# Nanobody design review: a PilZ domain-containing protein from Shewanellaceae

Target, the PilZ domain-containing protein: MPTTEKRRSTRIELDYLKVQLEWTDDNGLPRHQIVSCMDISQIGIRFECPFPFSLGSYVCITFNPGTDIAISVTGQVCRCATQALDTFHVALQINLEDAPQDFGEMN

Starting nanobody, numbered sequentially along its chain: QVQLVESGGGSVQAGGSLRLSCAASGTTSSIIAAGWFRQAPGKEREGVAALWWGGEGRYYADSVKGRFTVSLDNAKNTVYLQMNSLKPEDTALYYCAATTRRTLLLLNPNVYDYWGQGTQVTVSA

Predicted structure:
Amino acid sequence: MPTTEKRRSTRIELDYLKVQLEWTDDNGLPRHQIVSCMDISQIGIRFECPFPFSLGSYVCITFNPGTDIAISVTGQVCRCATQALDTFHVALQINLEDAPQDFGEMN
Amino acid sequence: QVQLVESGGGSVQAGGSLRLSCAASGTTSSIIAAGWFRQAPGKEREGVAALWWGGEGRYYADSVKGRFTVSLDNAKNTVYLQMNSLKPEDTALYYCAATTRRTLLLLNPNVYDYWGQGTQVTVSA
């Protein structure tokens, strides 16, 4: 008997690794947004956000933004899947093996 | 240089718990990330859990999610691995590792330059 209020906000608390996105939108404007990172692998990063991205777009993603240990990488959108009305799961294709990509040759 | 010393390994029955500790010393202010790795006989070393040193976010291998918790005590420069609901397949030599490299591949042993000697965890059925 489901009479108890469902508090679905607990799913969000479990997936709250916040990261900062930076990109140029389809109108050529610089944009930034804090979103939740879902997973990281050697070939890609997935995140959830409230709007879609065009396939092939370049997105810079920063982990631990605003800290001494911040790390930024740039990837190219290879998948954008609608999950709900204002919820999209976006995958960036990147090579993370030994790779800072987006700061020129940082080393 | 960074030195790492593990402790807390031992034998336990399936369903039991253990807590591993890893004390870091030396130039610990240069550490970017620390993690736990394990190697069973005849297997390759695999990432178990990792965290950024002083940052947010903790990473776990799929096989341990919900059972293991990695944490950092900054005051003691000590990383912990709380292992609950242990299974025989968790039996392995567990290593603490640290890196000063800026990397996102926190469960990949190849990005870690500093390693402890390892501590044995044995889980009996």
């Amino acid at each position: 008997m489901p009479t108890t209020e469902k508090r679905r906000s607990t799913r969000i608390e479990l997936d709250y690794l916040k990261v900062q996105l930076e990109w140029t939108d389809d109108n050529g404007l610089p944009r930034h947004q804090i979103v939740s990172c879902m997973d990281i692998s050697q070939i890609g990063i997935r995140f959830e956000c409230p709007f879609p991205f065009s396939l092939g777009s370049y997105v810079c993603i920063t982990f631990n933004p605003g800290t001494d240990i911040a790390i930024s990488v740039t990837g190219q959108v290879c998948r954008c899947a609608t999950q709900a009305l204002d919820t999209f799961h976006v995958a960036l294709q990147i090579n993370l093996e030994d790779a800072p990509q987006d700061f020129g040759e940082m080393n | 240089q960074v030195q790492l010393v593990e402790s807390g390994g031992g034998s336990v029955q399936a369903g039991g718990s253990l807590r591993l500790s890893c004390a870091a010393s030396g130039t610990t202010s240069s550490i970017i990330a620390a993690g736990w790795f394990r190697q069973a006989p005849g297997k390759e070393r695999e990432g178990v859990a990792a965290l950024w040193w002083g940052g947010e976010g903790r990473y776990y291998a799929d096989s341990v999610k919900g059972r293991f918790t990695v944490s950092l005590d900054n005051a003691k420069n000590t990383v912990y691995l709380q292992m609950n609901s242990l299974k025989p397949e968790d039996t392995a030599l567990y290593y603490c590792a640290a890196t000063t490299r800026r990397t996102l591949l926190l469960l990949n042993p190849n990005v870690y330059d500093y390693w402890g000697q390892g501590t044995q965890v044995t889980v009996s059925a």

All structures and outcomes here are computed rather than measured, with each effect drawn from a comparison of predicted interfaces.

## Design 1: N108T

If N108T goes ahead, the starting nanobody is predicted to be roughly matched as a binder. N108, in CDR3, only grazes target Q42, and threonine does the same, so exchanging one small polar side chain for another adds little. The starting sequence remains the current lead.

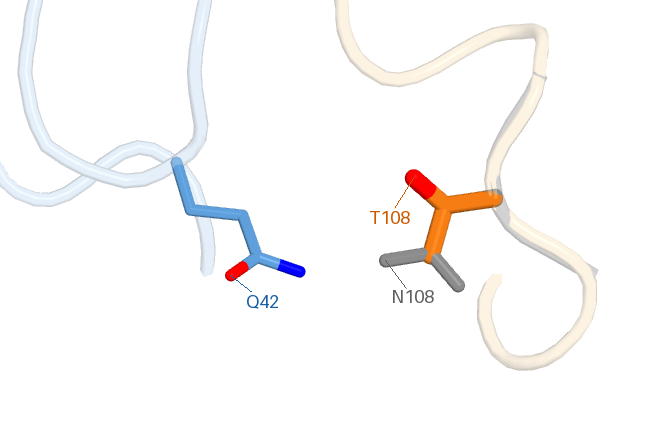
N108T beside target Q42, with the old side chain in gray, the new one in orange and target residues in blue. The close-ups each come from a single predicted structure, whose polar contacts are dashed; the text counts only contacts that most of the models share.

## Design 2: I32Y, L107F and N108L

Introduced together, I32Y, L107F and N108L are a predicted improvement for binding. In CDR1, Y32 keeps the isoleucine's contact with target I69 and adds a hydrogen bond to that residue's backbone. In CDR3, F107 reaches target I12 where leucine had no stable partner, and L108 rests against target Q42 more fully than asparagine did.

Elsewhere, binder W52 gains target L17, while binder R102 loses its packing with target I71. The added hydrogen bond and nonpolar contact plausibly explain the gain, though no single mutation can take the credit. All three are carried forward.

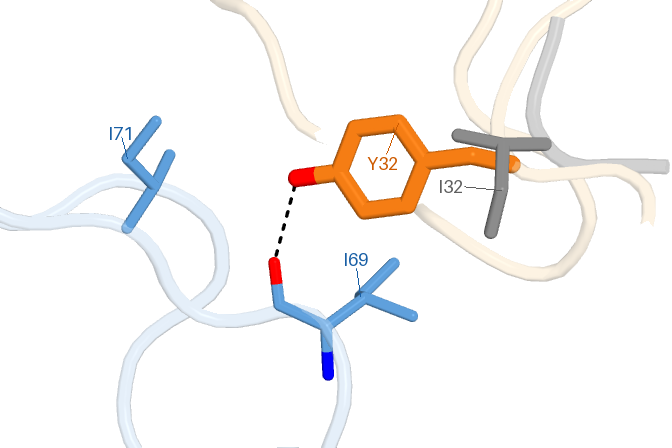
I32Y with target I69 and I71.

## Design 3: G57F

G57F yields a binder expected to grip the target more firmly than the current lead. Glycine at this CDR2 position only brushes target L17 and N64, whereas the phenyl ring lies against target L14 and L17. The pose shifts, and binder D62 is no longer near the like charge of target E13. Covering the leucines and easing that repulsion may both help. G57F joins the current lead.

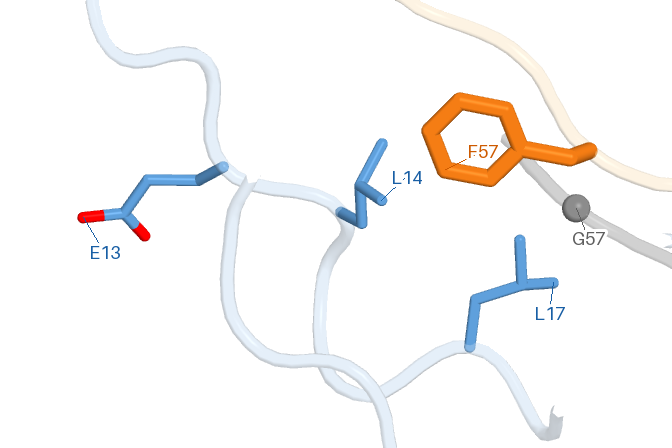
G57F with target E13, L14 and L17.

## Design 4: R102H and F107T

R102H and F107T make the nanobody bind about the same in the prediction. In CDR3, R102 hydrogen-bonds to the backbone of target D68 and A70. Histidine instead sits against target I71 and D102, hydrogen-bonding to the latter, while T107 retains the contact with target I12.

As the pose shifts, binder Y32 and L105 gain contacts and binder L104 loses target V73. The exchanges appear to balance, and neither mutation is kept.

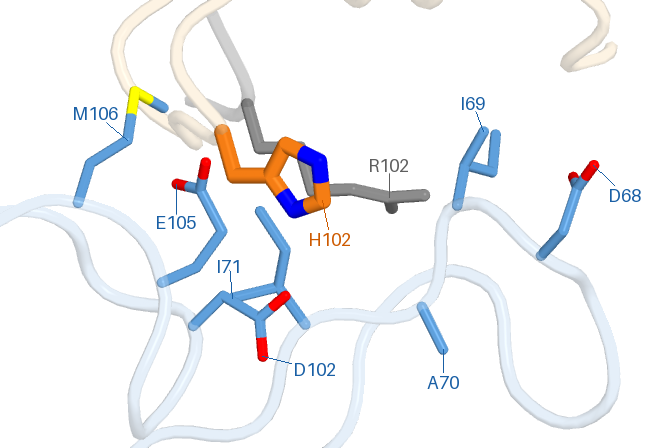
R102H with target D68, A70, I71, D102 and their neighbours.

## Design 5: W52T

If W52T goes ahead, the current lead is predicted to be the better binder by far. The CDR2 tryptophan spans target L17, N64 and I69, and with threonine there the nanobody cannot be placed reliably on the target. A short side chain probably cannot cover the surface that the broad indole ring does. W52 stays.

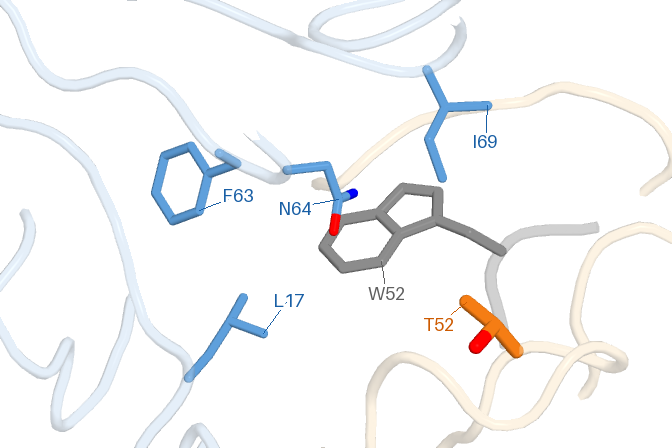
W52T with target L17, F63, N64 and I69.

## Design 6: V111N

Introduced into this binder, V111N is a predicted setback for binding. Neither residue at this CDR3 position holds a lasting contact with the target, and the only other change is that binder L105 gains target I40. The contacts do not explain the loss. V111 is retained.

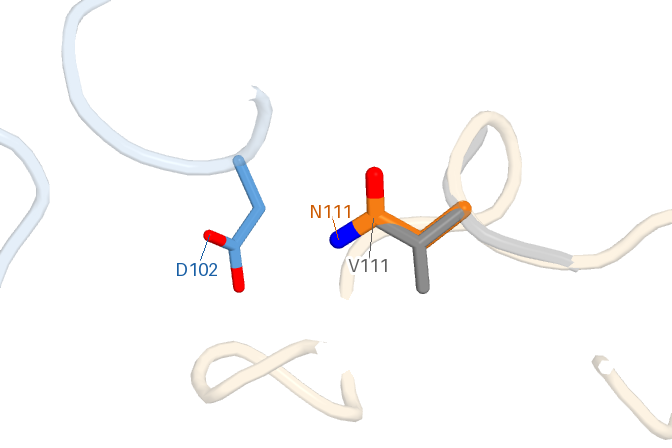
V111N with target D102, the old binder overlaid on the new pose.

## Design 7: Y32P

Y32P yields a binder modelled to grip far less firmly than the current lead. Proline loses the hydrogen bond to the backbone of target I69 and hardly reaches that residue. Binder R102 also loses its bond to the backbone of target A70, although binder W52 gains target I71. The likely cost is a looser hold on this target loop, and proline may also constrain CDR1 unfavorably. Y32 stays.

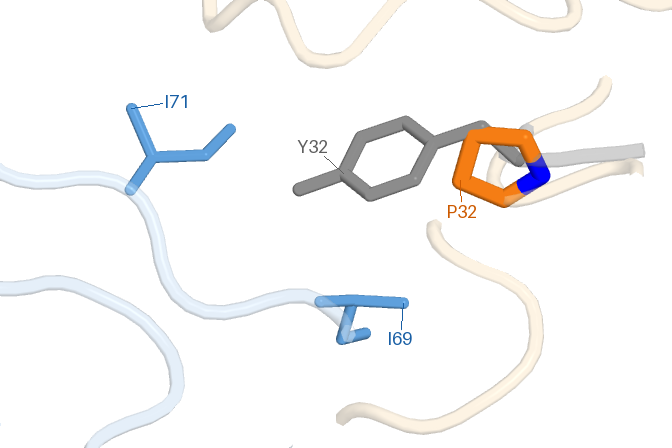
Y32P with target I69 and I71.

## Design 8: F57L and Y59L

F57L and Y59L make predicted binding much worse. Both replace a CDR2 ring with leucine. L57 keeps target L17 but loses L14, and L59 merely skims target I12 and L14, where tyrosine lay against I12. Binder W52 also loses target N64. Leucine may lack the reach of the rings, but the two effects cannot be separated. Neither mutation is kept.

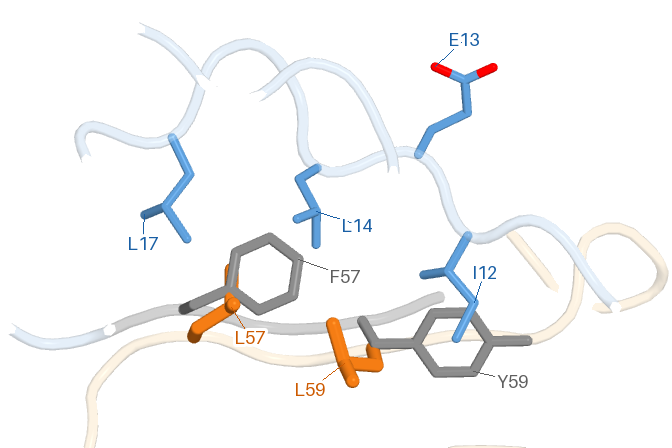
F57L and Y59L with target I12, E13, L14 and L17.

## Design 9: G54S and L105F

If G54S and L105F go ahead, the current lead is expected to remain much the better binder. G54 in CDR2 has no stable target partner, while L105 in CDR3 lies against target Q42 and L96. The mutant has no dependable pose, so its contacts offer no explanation. The ring could crowd the interface, or serine could disturb a turn that needs glycine. Both are dropped.

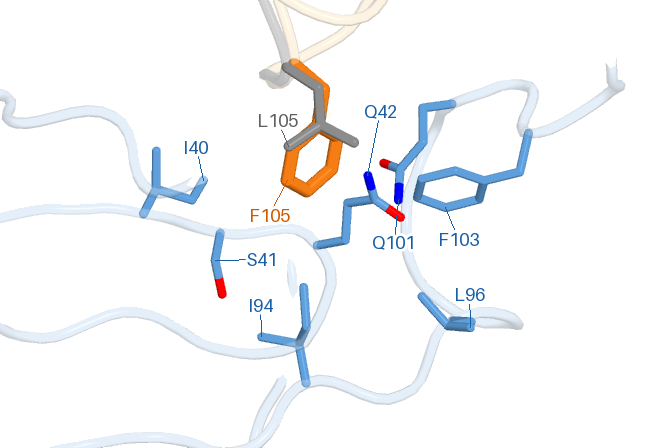
L105F with target S41, Q42, L96, F103 and their neighbours.

## Design 10: R102F

Introduced alone, R102F is a large setback for predicted binding. Arginine donates hydrogen bonds to the backbone of target D68 and A70, which a phenyl ring cannot do, and the mutant's placement becomes uncertain. Histidine, tolerated in design 4, forms an alternative hydrogen bond, suggesting that this position needs a polar group more than arginine specifically. R102 stays.

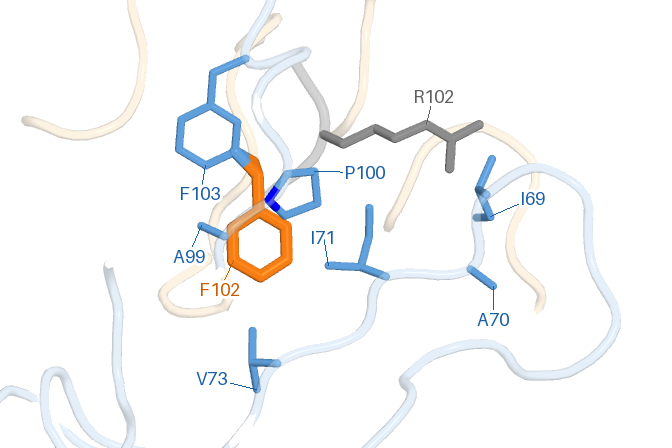
R102F with target I69, A70, I71, V73 and nearby residues.

## Design 11: G55F, Y59R and N110D

G55F, Y59R and N110D yield a binder predicted to hold the target far less firmly. In the current lead's CDR2, G55 grazes target I69 and Y59 rests on target I12, while N110 in CDR3 has no consistent partner. The mutations add bulk and two charges, and no trustworthy pose emerges to show which matters. None is carried forward.

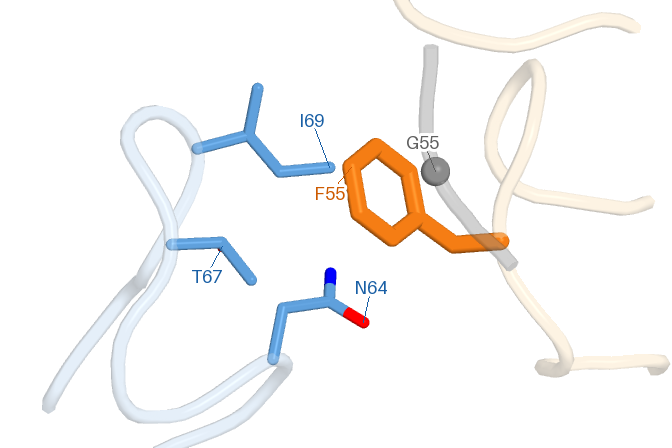
G55F with target N64, T67 and I69.

## Design 12: Y32G, W52F and F107L

Y32G, W52F and F107L make the nanobody bind far worse in the prediction. Glycine removes the side chain that bonds to target I69, phenylalanine shrinks the ring spanning target L17, N64 and I69, and leucine replaces the ring on target I12. The resulting complex is too uncertain to interpret, though a combined loss of aromatic surface is a plausible cause. The current lead stands.

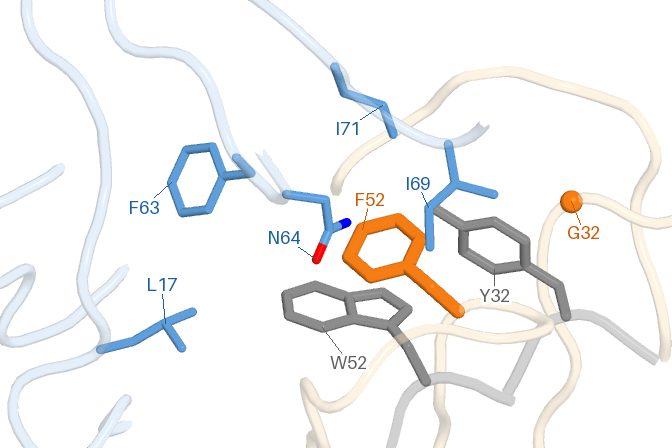
W52F and Y32G with target L17, F63, N64, I69 and I71.

## Design 13: Y59H

If Y59H goes ahead, the current lead is predicted to be the better binder. Both tyrosine and histidine lie against target I12, so no lost partner accounts for the difference. The smaller, more polar ring may be a poorer match for an isoleucine side chain. Y59 is retained.

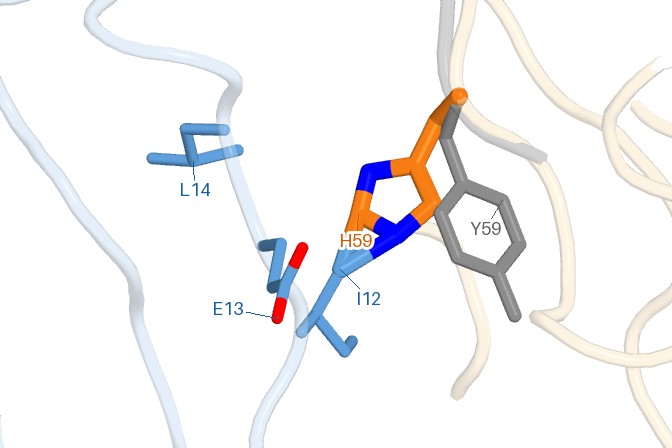
Y59H with target I12, E13 and L14.

## Design 14: Y32G and F57I

Introduced together, Y32G and F57I are a major setback for computed binding. They remove the tyrosine that holds target I69 and replace the ring covering target L14 and L17, leaving no reliable binding arrangement. The result agrees with the other designs that lose Y32, but F57I may contribute too. Neither is kept.

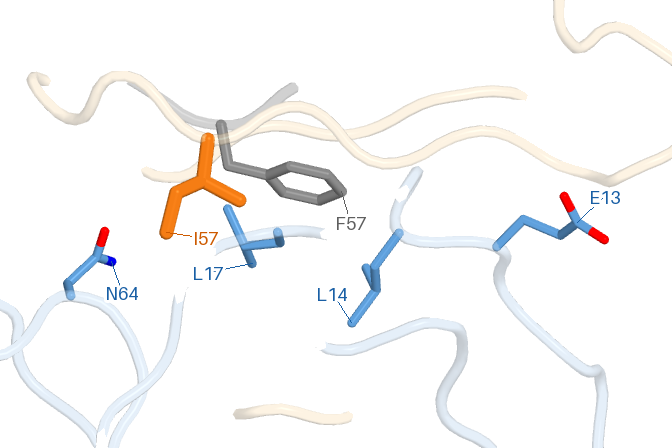
F57I with target E13, L14, L17 and N64.

## Design 15: F57G and L104F

F57G and L104F yield a binder predicted to grip far more firmly than the current lead. In CDR3, L104 contacts target I40, F63, I71, V73 and L96. Phenylalanine keeps all but L96 and adds I45, apparently filling this hydrophobic patch better. G57 gives up target L14 and only skims L17 and N64.

The pose shifts. Binder Y59 now lies against target I40 and hydrogen-bonds to its backbone, binder F107 leaves target I12, and binder D62 approaches the like charge of target D39.

Because F57G restores the original glycine, this sequence differs from design 2 only by L104F. That isolates L104F as the source of the gain over design 2, although whether F57 would help alongside it is untested. Both mutations are carried forward.

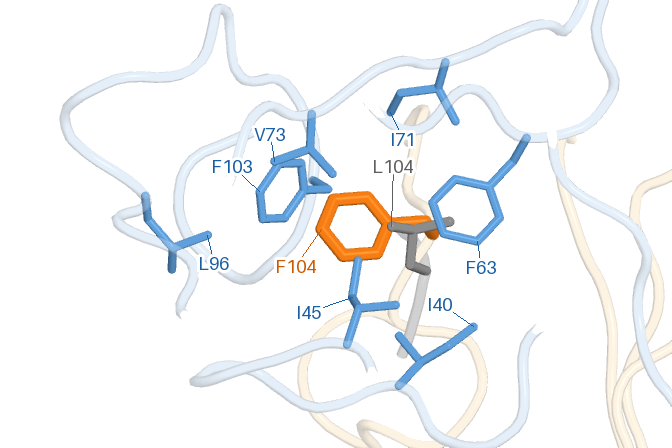
L104F with target I40, I45, F63, I71, V73, L96 and F103.

## Design 16: W52F, R101K and F104I

W52F, R101K and F104I make modelled binding much worse. I104 keeps target I40, F63 and I71 but loses I45 and V73, and F52 keeps target L17, F63 and N64 but loses I69. In CDR3, R101 only brushes target D102 and M106, and lysine brushes D102 alone.

The pose shifts and binder Y32 gains target I71. Smaller side chains at two central positions probably leave the hydrophobic surface underfilled, though their shares are unknown. None of the mutations is kept.

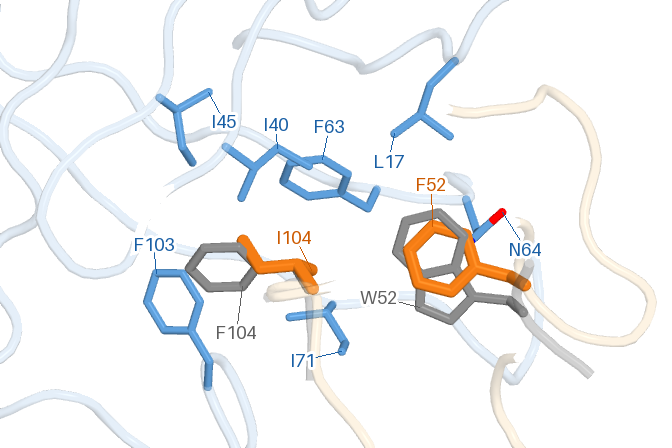
F104I and W52F with target L17, I40, I45, F63, N64, I71 and F103.

## Design 17: G54W and R102K

If G54W and R102K go ahead, the current lead is expected to be about matched. Despite its size, W54 only grazes target I69, as glycine does. K102 keeps the hydrogen bond to the backbone of target A70, loses the one to D68, and leans on target I71 instead of I69. Lysine seems to preserve enough of arginine's role. The current lead is unchanged.

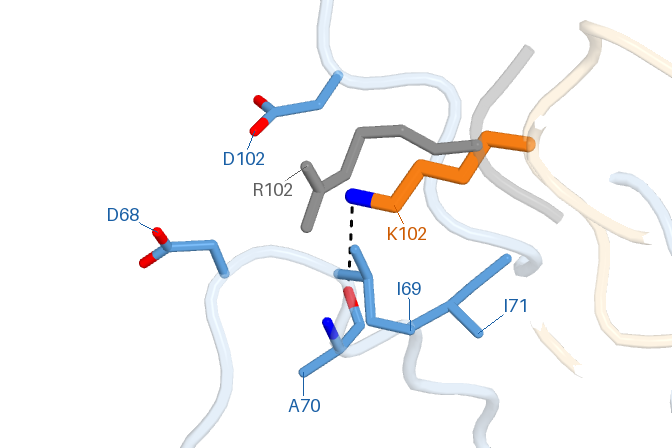
R102K with target D68, I69, A70, I71 and D102.

## Design 18: G54R, R102Q and F104I

Introduced into this binder, G54R, R102Q and F104I are a predicted setback. R54 gains real contact with target I69, but Q102 loses the backbone bonds to target D68 and A70 and only brushes I71 and P100. I104 again misses target I45 and V73, and binder W52 loses target F63. These losses appear to outweigh the new contact, and all three mutations are dropped.

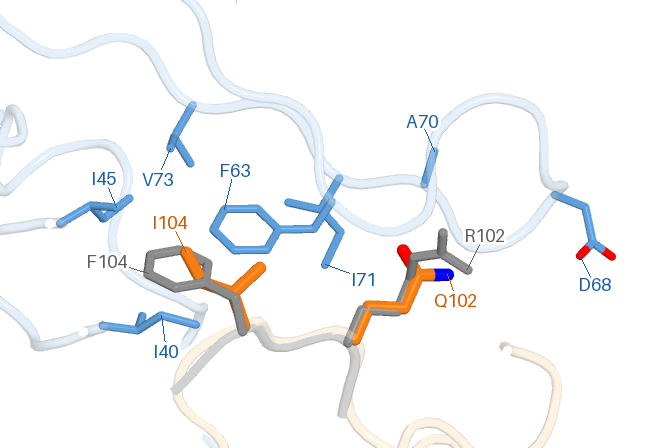
F104I and R102Q with target I40, I45, F63, D68, A70, I71 and V73.

## The final lead

Design 15 is the best overall, with a confidently modelled interface and far better predicted binding than the starting nanobody. Its net mutations are I32Y, L104F, L107F and N108L.

Final sequence: QVQLVESGGGSVQAGGSLRLSCAASGTTSSIYAAGWFRQAPGKEREGVAALWWGGEGRYYADSVKGRFTVSLDNAKNTVYLQMNSLKPEDTALYYCAATTRRTFLLFLPNVYDYWGQGTQVTVSA

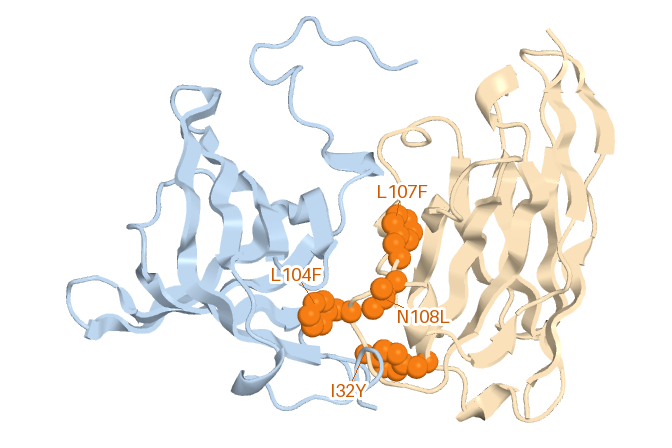
The final complex, with the target in pale blue, the binder in pale orange and side chains that differ from the start as orange spheres.

## What this target wants from a binder

The predictions favor aromatic side chains on the target's hydrophobic surface, supported by hydrogen bonds to its backbone. Binder position 104 does best with phenylalanine against target I40, I45, F63, I71 and V73, and position 52 with tryptophan across target L17, F63, N64 and I69. Tyrosines at binder positions 32 and 59 combine packing with backbone hydrogen bonds, at target I69 and I40 respectively.

Binder position 102 favors a side chain that reaches a hydrogen-bond partner. Arginine holds the backbone of target D68 and A70, while lysine and histidine are tolerated in the combinations tried. Binder L105 and L108 add contact around target Q42. Contacts from binder positions 57 and 107 depend on the pose and look dispensable in the final one.

The predictions argue against shrinking binder W52, Y59 or F104, putting proline or glycine at position 32, or placing phenylalanine at 102, although the evidence on Y32G and F104I comes only from combined mutations. They also favor valine over asparagine at binder position 111, even though it makes no steady contact with the target.